# Substitutions in a minibinder against a DUF3368 domain-containing protein

Target, a DUF3368 domain-containing protein from Cyanophyceae: MIVISDTSALANLAVVDHLWLLEVIYEKLIIPESVAREITMATNPQISAIVQLDWIQTRCLSTNGYHLARQLQR

Starting minibinder, 82 residues: DNQVRFANGGNAALSRPAFDAGERAVRRAFSQGRSIAEARTIIADLRRLLRDPNTFFAPDDRPGRMFIRFLIRLLRRVIAAQ

This is the structural model for those sequences.
Amino acid sequence: MIVISDTSALANLAVVDHLWLLEVIYEKLIIPESVAREITMATNPQISAIVQLDWIQTRCLSTNGYHLARQLQR
Amino acid sequence: DNQVRFANGGNAALSRPAFDAGERAVRRAFSQGRSIAEARTIIADLRRLLRDPNTFFAPDDRPGRMFIRFLIRLLRRVIAAQ
Repeated sequence: MIVISDTSALANLAVVDHLWLLEVIYEKLIIPESVAREITMATNPQISAIVQLDWIQTRCLSTNGYHLARQLQR
Repeated sequence: DNQVRFANGGNAALSRPAFDAGERAVRRAFSQGRSIAEARTIIADLRRLLRDPNTFFAPDDRPGRMFIRFLIRLLRRVIAAQ
């Protein structure tokens, strides 16, 4: 499980239809809530649909997501 | 336990165990019907993302570009193992 805090990397991979690589490599991704908001606001449906992927999970993270991820696993 | 890391330019993307595990996962996907020609096409698309001024990378987005370069290195390893 890995946290990706870079919206542009996710968006660019989605546009070239290679986002599936991340599912293969990491199985599940966590994205911060701020990243999910940026993605959802995108006008390109390839990008805004990223938050609908069942292998991508949105979490409210401060600056280090492991605190929140540990809370969610109780 | 929980493992939380920045993917682009961070320890997980560049650590040897994470890189080796990612390489094995991608090799498995390509052994299940994807071709080396497809892997080369993906690399070309990823390289275009790094060169294209109309991409979503901001000029100072080093972490995003480093993550794309990590994916390219991983795919090149998969091709070389053939």

The site was a largely helical, nonpolar surface running from target Ser8 to Tyr26, with polar groups at Asn12 and His18. A target strand (Ile2 to Ile4) and the acidic Asp6 bordered it. The binder covered this surface mainly with helices 2, 3 and 4 and its loops.

All structures and outcomes here came from computational prediction, and none was measured. Each variant was built on and compared with the working design, meaning the best design up to that point.

## Variant 1: Asn2→Asp

The calculation was indifferent to Asn2→Asp. Asn2, in binder helix 1, had only grazed target Met1, and the aspartate made no lasting contact. A negative charge on this short side chain apparently had nothing to engage, and the starting sequence remained the working design.

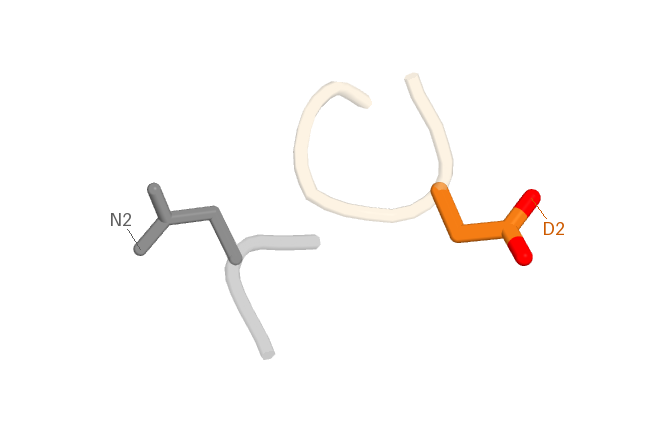
Asn2→Asp with the old binder laid onto the new pose, the old side chain in gray and the new in orange; target residues, blue in close-ups, are too distant to appear here. Only one of the repeated predictions is pictured each time, with dashes for its possible hydrogen bonds; some don't hold up in repeat predictions, and the text doesn't count them.

## Variant 2: Phe57→Leu

Phe57→Leu was neither favored nor disfavored, and it was not kept. In the binder loop before helix 4, the phenylalanine had rested against target Ser8 and Asn12, whereas leucine only brushed Ser8. Binder Phe56 also lost its packing with target Asn12 and Val15, so this loop seemed able to give up some contact at little cost.

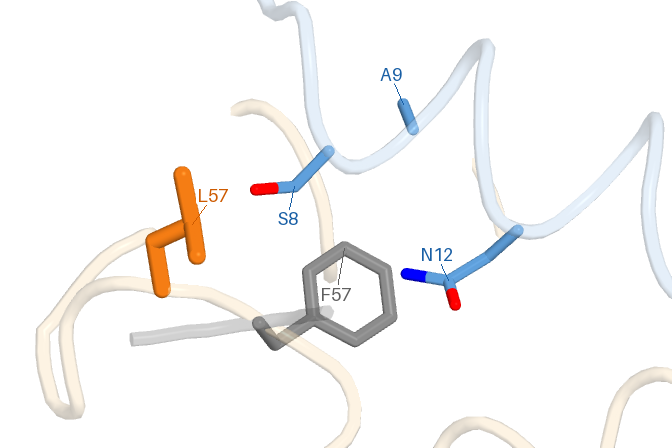
Phe57→Leu beside target Ser8, Ala9 and Asn12.

## Variant 3: Val26→Gly and Asp45→Tyr

The calculation disfavored the combination of Val26→Gly and Asp45→Tyr. In binder helix 2, glycine gave up the valine's contact with target Ile25 and scarcely reached Val24. In helix 3, tyrosine stayed against target Val16 but traded the aspartate's hydrogen bond to His18 for one to the Asn12 backbone. The binder shifted, gaining some contacts and losing others. The missing nonpolar bulk or the lost His18 bond could each have mattered, but neither substitution was tried alone.

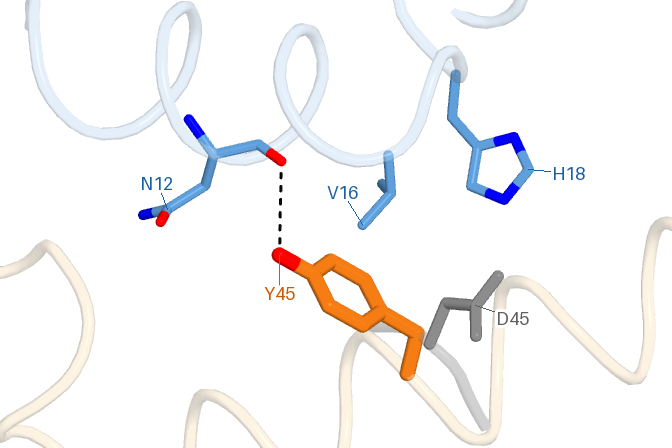
Asp45→Tyr with target Asn12, Val16 and His18.

## Variant 4: Arg34→Phe and Phe67→Asp

Arg34→Phe together with Phe67→Asp was disfavored. Binder loop position 34 lay against target Trp20 with either side chain. In helix 4, Phe67 had met target Leu22 and Tyr26, while the aspartate sat against Ala9 and near the negative Asp6. The binder moved and lost contacts with target Leu21, Val24 and Ile25. Replacing an aromatic ring with a repelled charge was a plausible cause, although the pairing left that unproven.

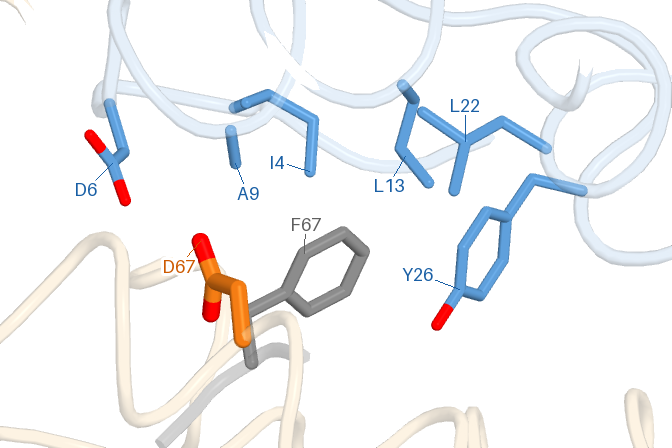
Phe67→Asp among target Ile4, Asp6, Ala9, Leu13, Leu22 and Tyr26.

## Variant 5: Asn2→Asp and Phe56→Leu

Combining Asn2→Asp with Phe56→Leu made no appreciable difference to the calculation, and neither was carried forward. Binder Asp2 again found no stable partner. The loop residue Phe56 had touched target Ala11, Asn12, Val15 and Ile47, with a backbone hydrogen bond to Asn12. Leucine retained only Ala11 and Ile47, which suggested that a smaller nonpolar side chain could serve here.

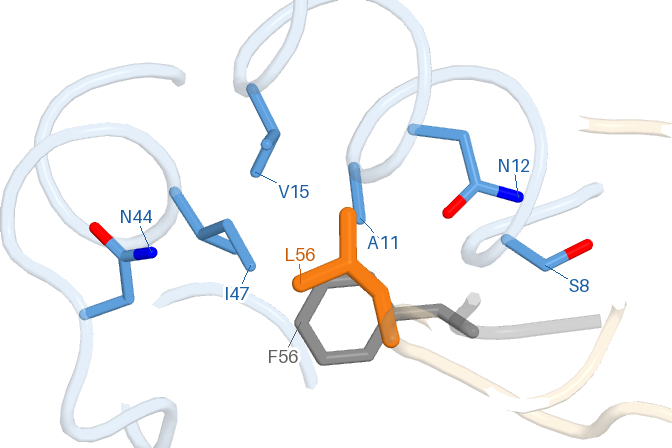
Phe56→Leu with target Ser8, Ala11, Asn12, Val15, Asn44 and Ile47.

## Variant 6: Leu71→Arg

Leu71→Arg was strongly disfavored by the calculation. From binder helix 4, the leucine had nestled against target Leu13 and Leu22. With arginine, the binder could not be placed reliably, so no new contacts could be assigned. Burying a charge among leucines is costly, and this probably disrupted the nonpolar center of the interface.

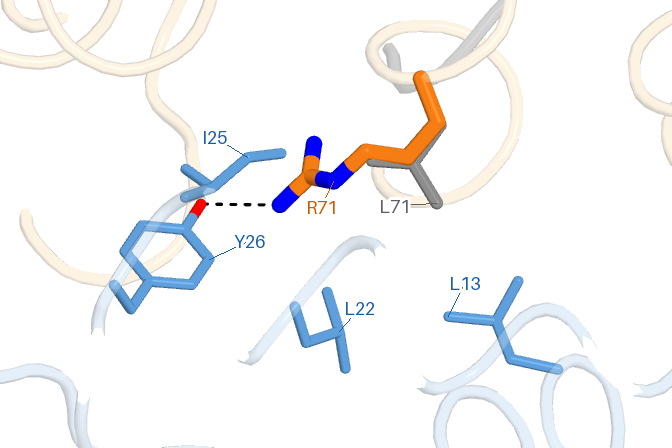
Leu71→Arg with target Leu13, Leu22, Ile25 and Tyr26.

## Variant 7: Asn8→Lys

Asn8→Lys came out about level with the working design and was set aside. The asparagine, in a binder loop, had made marginal contact with target Asp6. In a shifted pose, lysine lay along target Leu72 and Gln73 and hydrogen-bonded to the Leu72 backbone. Binder Phe6 gained contact with target Ile4 and Asp6, while binder Gly64 lost its backbone bond to Asp6. These gains and losses may have canceled.

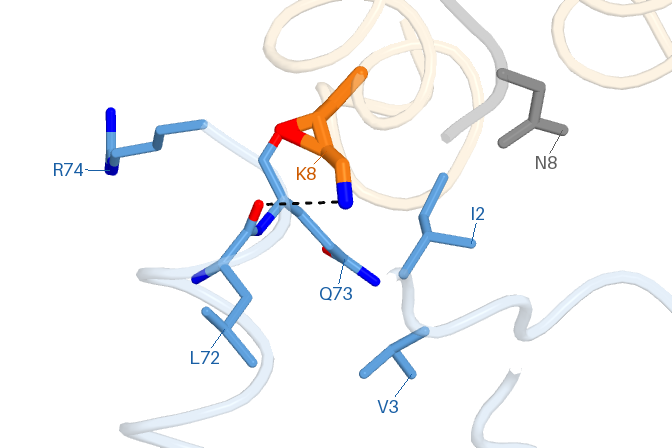
Asn8→Lys, with the old binder laid onto the new pose, near target Ile2, Val3, Leu72, Gln73 and Arg74.

## Variant 8: Asn2→Glu

The calculation favored Asn2→Glu, which entered the working design. The asparagine's faint contact with target Met1 disappeared, and glutamate held no consistent partner. Elsewhere, binder Ala13 gained a backbone hydrogen bond to target Tyr26, and binder Phe67 reached target Ala9. The benefit may have been indirect, since the contacts at position 2 did not explain why glutamate helped when aspartate had not.

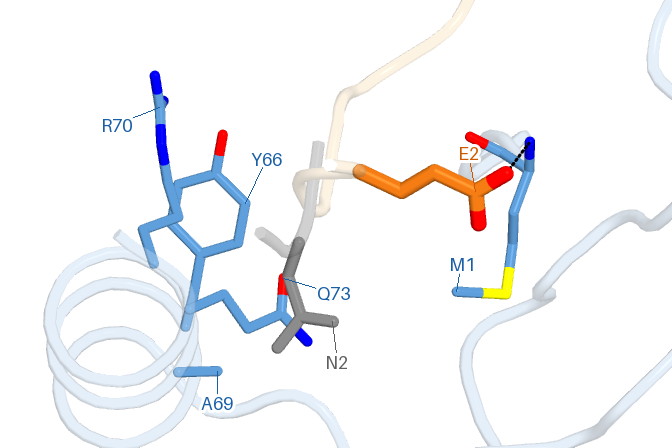
Asn2→Glu with target Met1, Tyr66, Ala69, Arg70 and Gln73.

## Variant 9: Ile42→Ser

Ile42→Ser was disfavored. The isoleucine in binder helix 3 had spanned target His18 and Trp20, but serine reached only His18. Binder Phe30 gained contact with Trp20, while the hydrogen bond from binder Ala13 to target Tyr26 was lost. A small polar side chain probably covered the histidine and tryptophan rings less well.

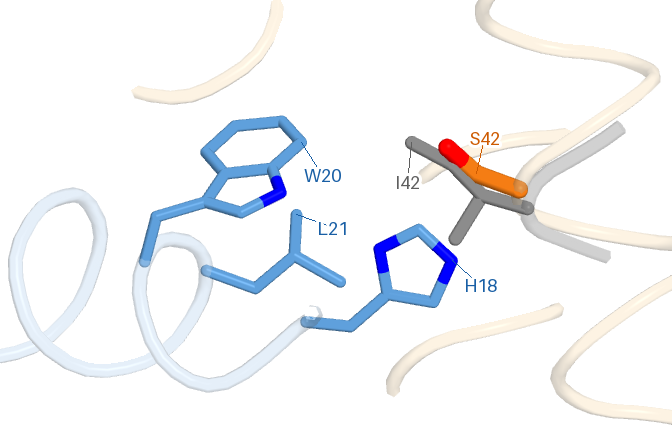
Ile42→Ser beside target His18, Trp20 and Leu21.

## Variant 10: Ile68→Phe

Ile68→Phe was favored by the calculation and joined Glu2 in the working design. In binder helix 4, isoleucine had contacted target Leu13, and the phenylalanine extended to Ala9 as well. Other contacts appeared too: binder Val26 with target Leu21, binder Phe30 with target Trp20, and binder Phe67 with target Ile4. The larger ring likely filled space beside the small alanine and helped the surrounding surfaces settle together.

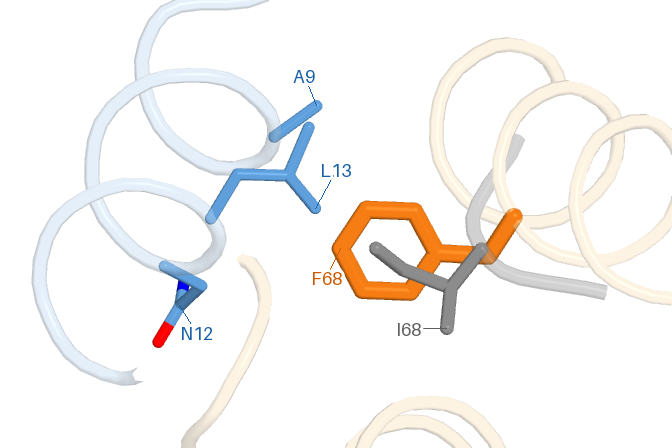
Ile68→Phe with target Ala9, Asn12 and Leu13.

## Variant 11: Ile42→Glu

The calculation disfavored Ile42→Glu. Like isoleucine, the glutamate lay against target His18 and Trp20, and it added a backbone hydrogen bond with His18 and a hydrogen bond to Trp20. Binder Leu46 also reached His18. Taken with the serine result, this suggested that position 42 needed nonpolar bulk, and that new hydrogen bonds did not repay the cost of pulling a charge away from water.

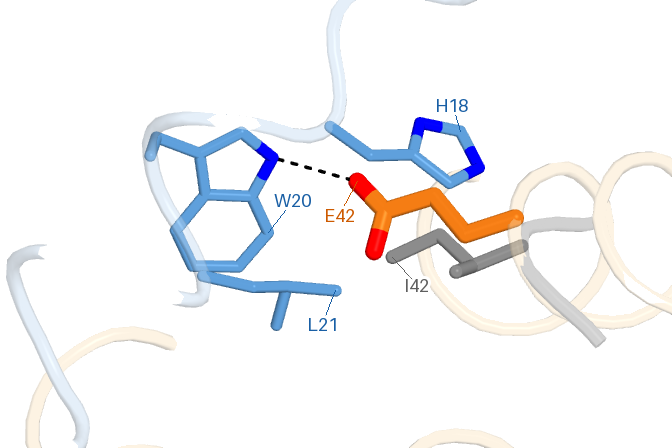
Ile42→Glu beside target His18, Trp20 and Leu21.

## Variant 12: Val26→Leu and Thr55→Ser

Val26→Leu and Thr55→Ser were favored as a pair, and both were carried forward. In binder helix 2, valine had met target Leu21 and Ile25, whereas leucine met Val24 and Ile25. At binder loop position 55, serine kept only a light touch on target Asn12, losing the threonine's packing and backbone hydrogen bond. Leucine's longer reach and greater preference for helices offered one explanation, but the two effects were not separated.

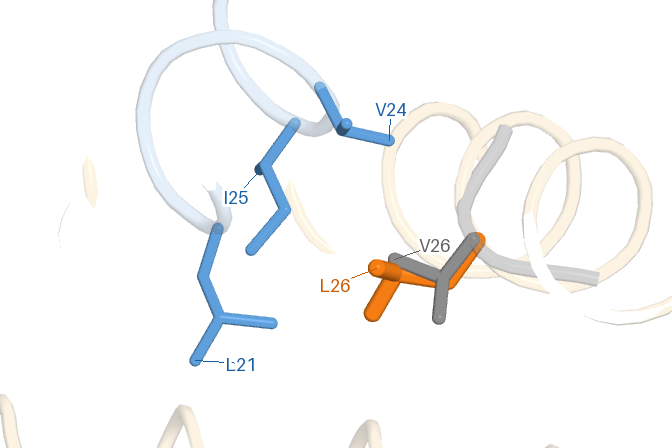
Val26→Leu with target Leu21, Val24 and Ile25.

## Variant 13: Gly22→Met

Gly22→Met was disfavored by the calculation. The glycine in binder helix 2 had hardly reached target Ile25, while methionine pressed against both Ile25 and Tyr26. Binder Ala29 gained contact with target Val24, but binder Ala13 lost its hydrogen bond and packing with Tyr26, and binder Phe67 left target Ala9. The added bulk appeared to displace more useful interactions than it supplied.

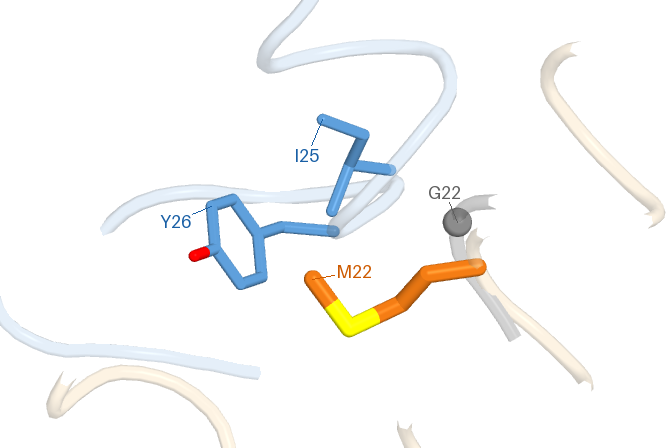
Gly22→Met next to target Ile25 and Tyr26.

## Variant 14: Ser31→Arg and Leu74→Val

The calculation strongly disfavored Ser31→Arg combined with Leu74→Val. Position 31, in binder helix 2, had no persistent target contact before or after. In helix 4, the shorter valine lost the leucine's contact with target Ile25. Binder Phe67 and Leu71 also parted from target Ala9 and Leu22, respectively. These losses pointed to loosened packing along helix 4, though a contribution from the arginine could not be excluded.

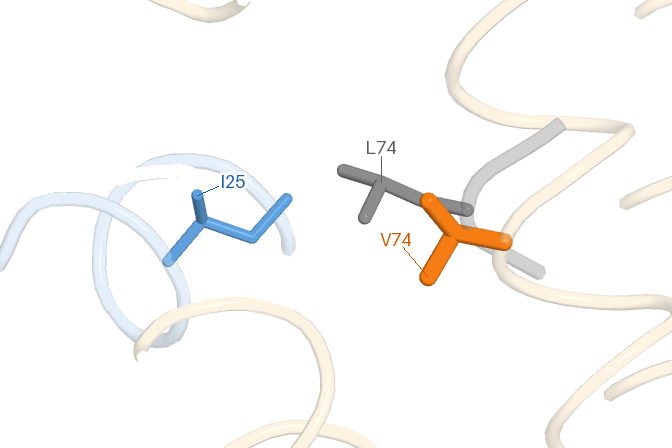
Leu74→Val next to target Ile25.

## Variant 15: Arg34→Thr

Arg34→Thr left the result essentially unchanged and was not adopted. The arginine had leaned on target Trp20 from a binder loop, and threonine only skimmed it. This contact seemed dispensable, perhaps because binder Phe30 and Ile42 also covered the tryptophan.

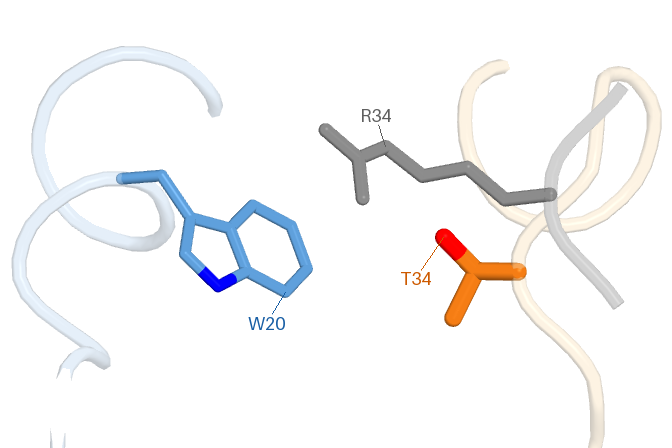
Arg34→Thr beside target Trp20.

## Variant 16: Arg48→Tyr

The calculation showed no preference between Arg48→Tyr and the working design, which stayed as it was. The arginine in binder helix 3 had made only glancing contact with target Val16, and tyrosine made none that lasted. There was apparently little to lose at this position.

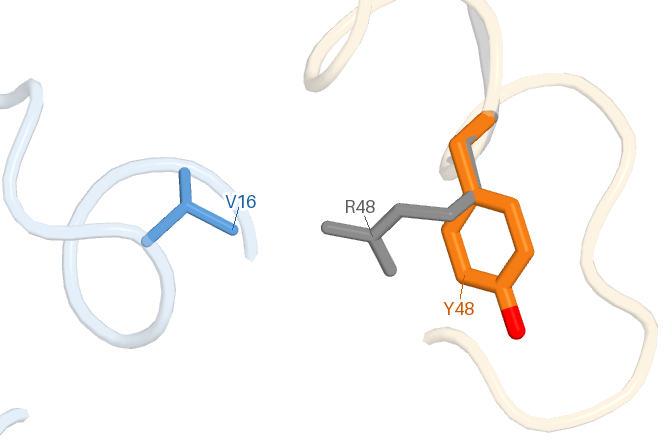
Arg48→Tyr with target Val16.

## Variant 17: Ala12→Val

Ala12→Val was disfavored. The alanine, in a binder loop, had just reached target Ile2, while valine had no regular partner. Binder Ala29 gained contact with target Val24, but packing was lost between binder Ala13 and target Tyr26 and between binder Phe67 and target Ala9. The branched side chain may have disturbed the loop that positioned Ala13.

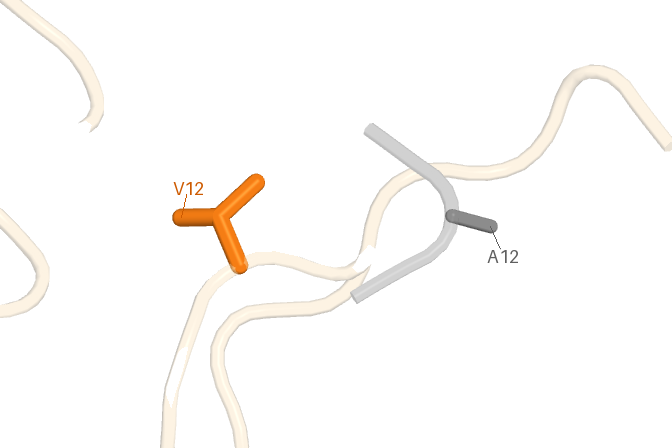
Ala12→Val, with the old binder laid onto the new pose and no target residue near enough to draw.

## The final design: Asn2→Glu, Val26→Leu, Thr55→Ser and Ile68→Phe

Variant 12 was the best design overall. The calculation strongly favored it over the starting design, and its interface was predicted with confidence.

Final sequence: DEQVRFANGGNAALSRPAFDAGERALRRAFSQGRSIAEARTIIADLRRLLRDPNSFFAPDDRPGRMFFRFLIRLLRRVIAAQ

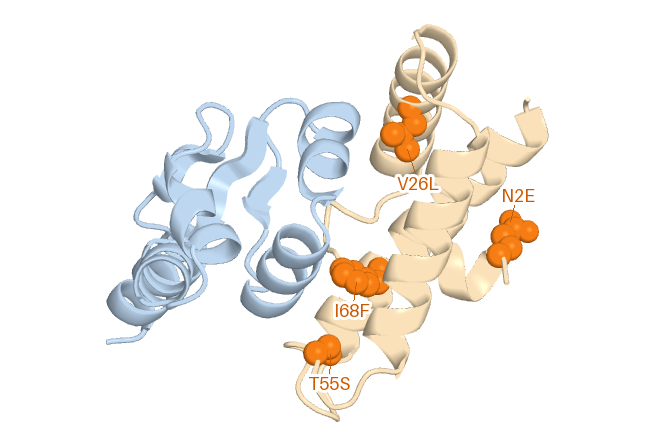
The whole final complex, with the target in pale blue, the binder in pale orange and the side chains that differ from the start as orange spheres.

## What the predictions favored against this target

The predictions favored large nonpolar side chains along binder helix 4. Phe67, Phe68, Leu71 and Leu74 together covered target Ile4, Ala9, Leu13, Leu22, Ile25 and Tyr26. Single substitutions supported phenylalanine over isoleucine at 68 and leucine over arginine at 71, while the evidence for 67 and 74 came from pairs. Beside this core, binder position 42 did best with nonpolar bulk against target His18 and Trp20, and binder Leu26, against target Val24 and Ile25, belonged to a favored pair.

Polar contacts in the final model included binder Asp45 with target His18 and the binder Ala13 backbone with target Tyr26, though neither was tested in isolation. Binder positions 56 and 57 tolerated leucine, and the substitutions tried alone at 8, 34 and 48 mattered little. Glutamate was preferred at position 2 for no evident structural reason.

The predictions argued against charged or smaller side chains on the binder's nonpolar core, an acid near target Asp6 at binder position 67, and added bulk at binder positions 12 and 22. Extra contacts alone were a poor guide, since Glu42 and Met22 both made new ones and both were disfavored.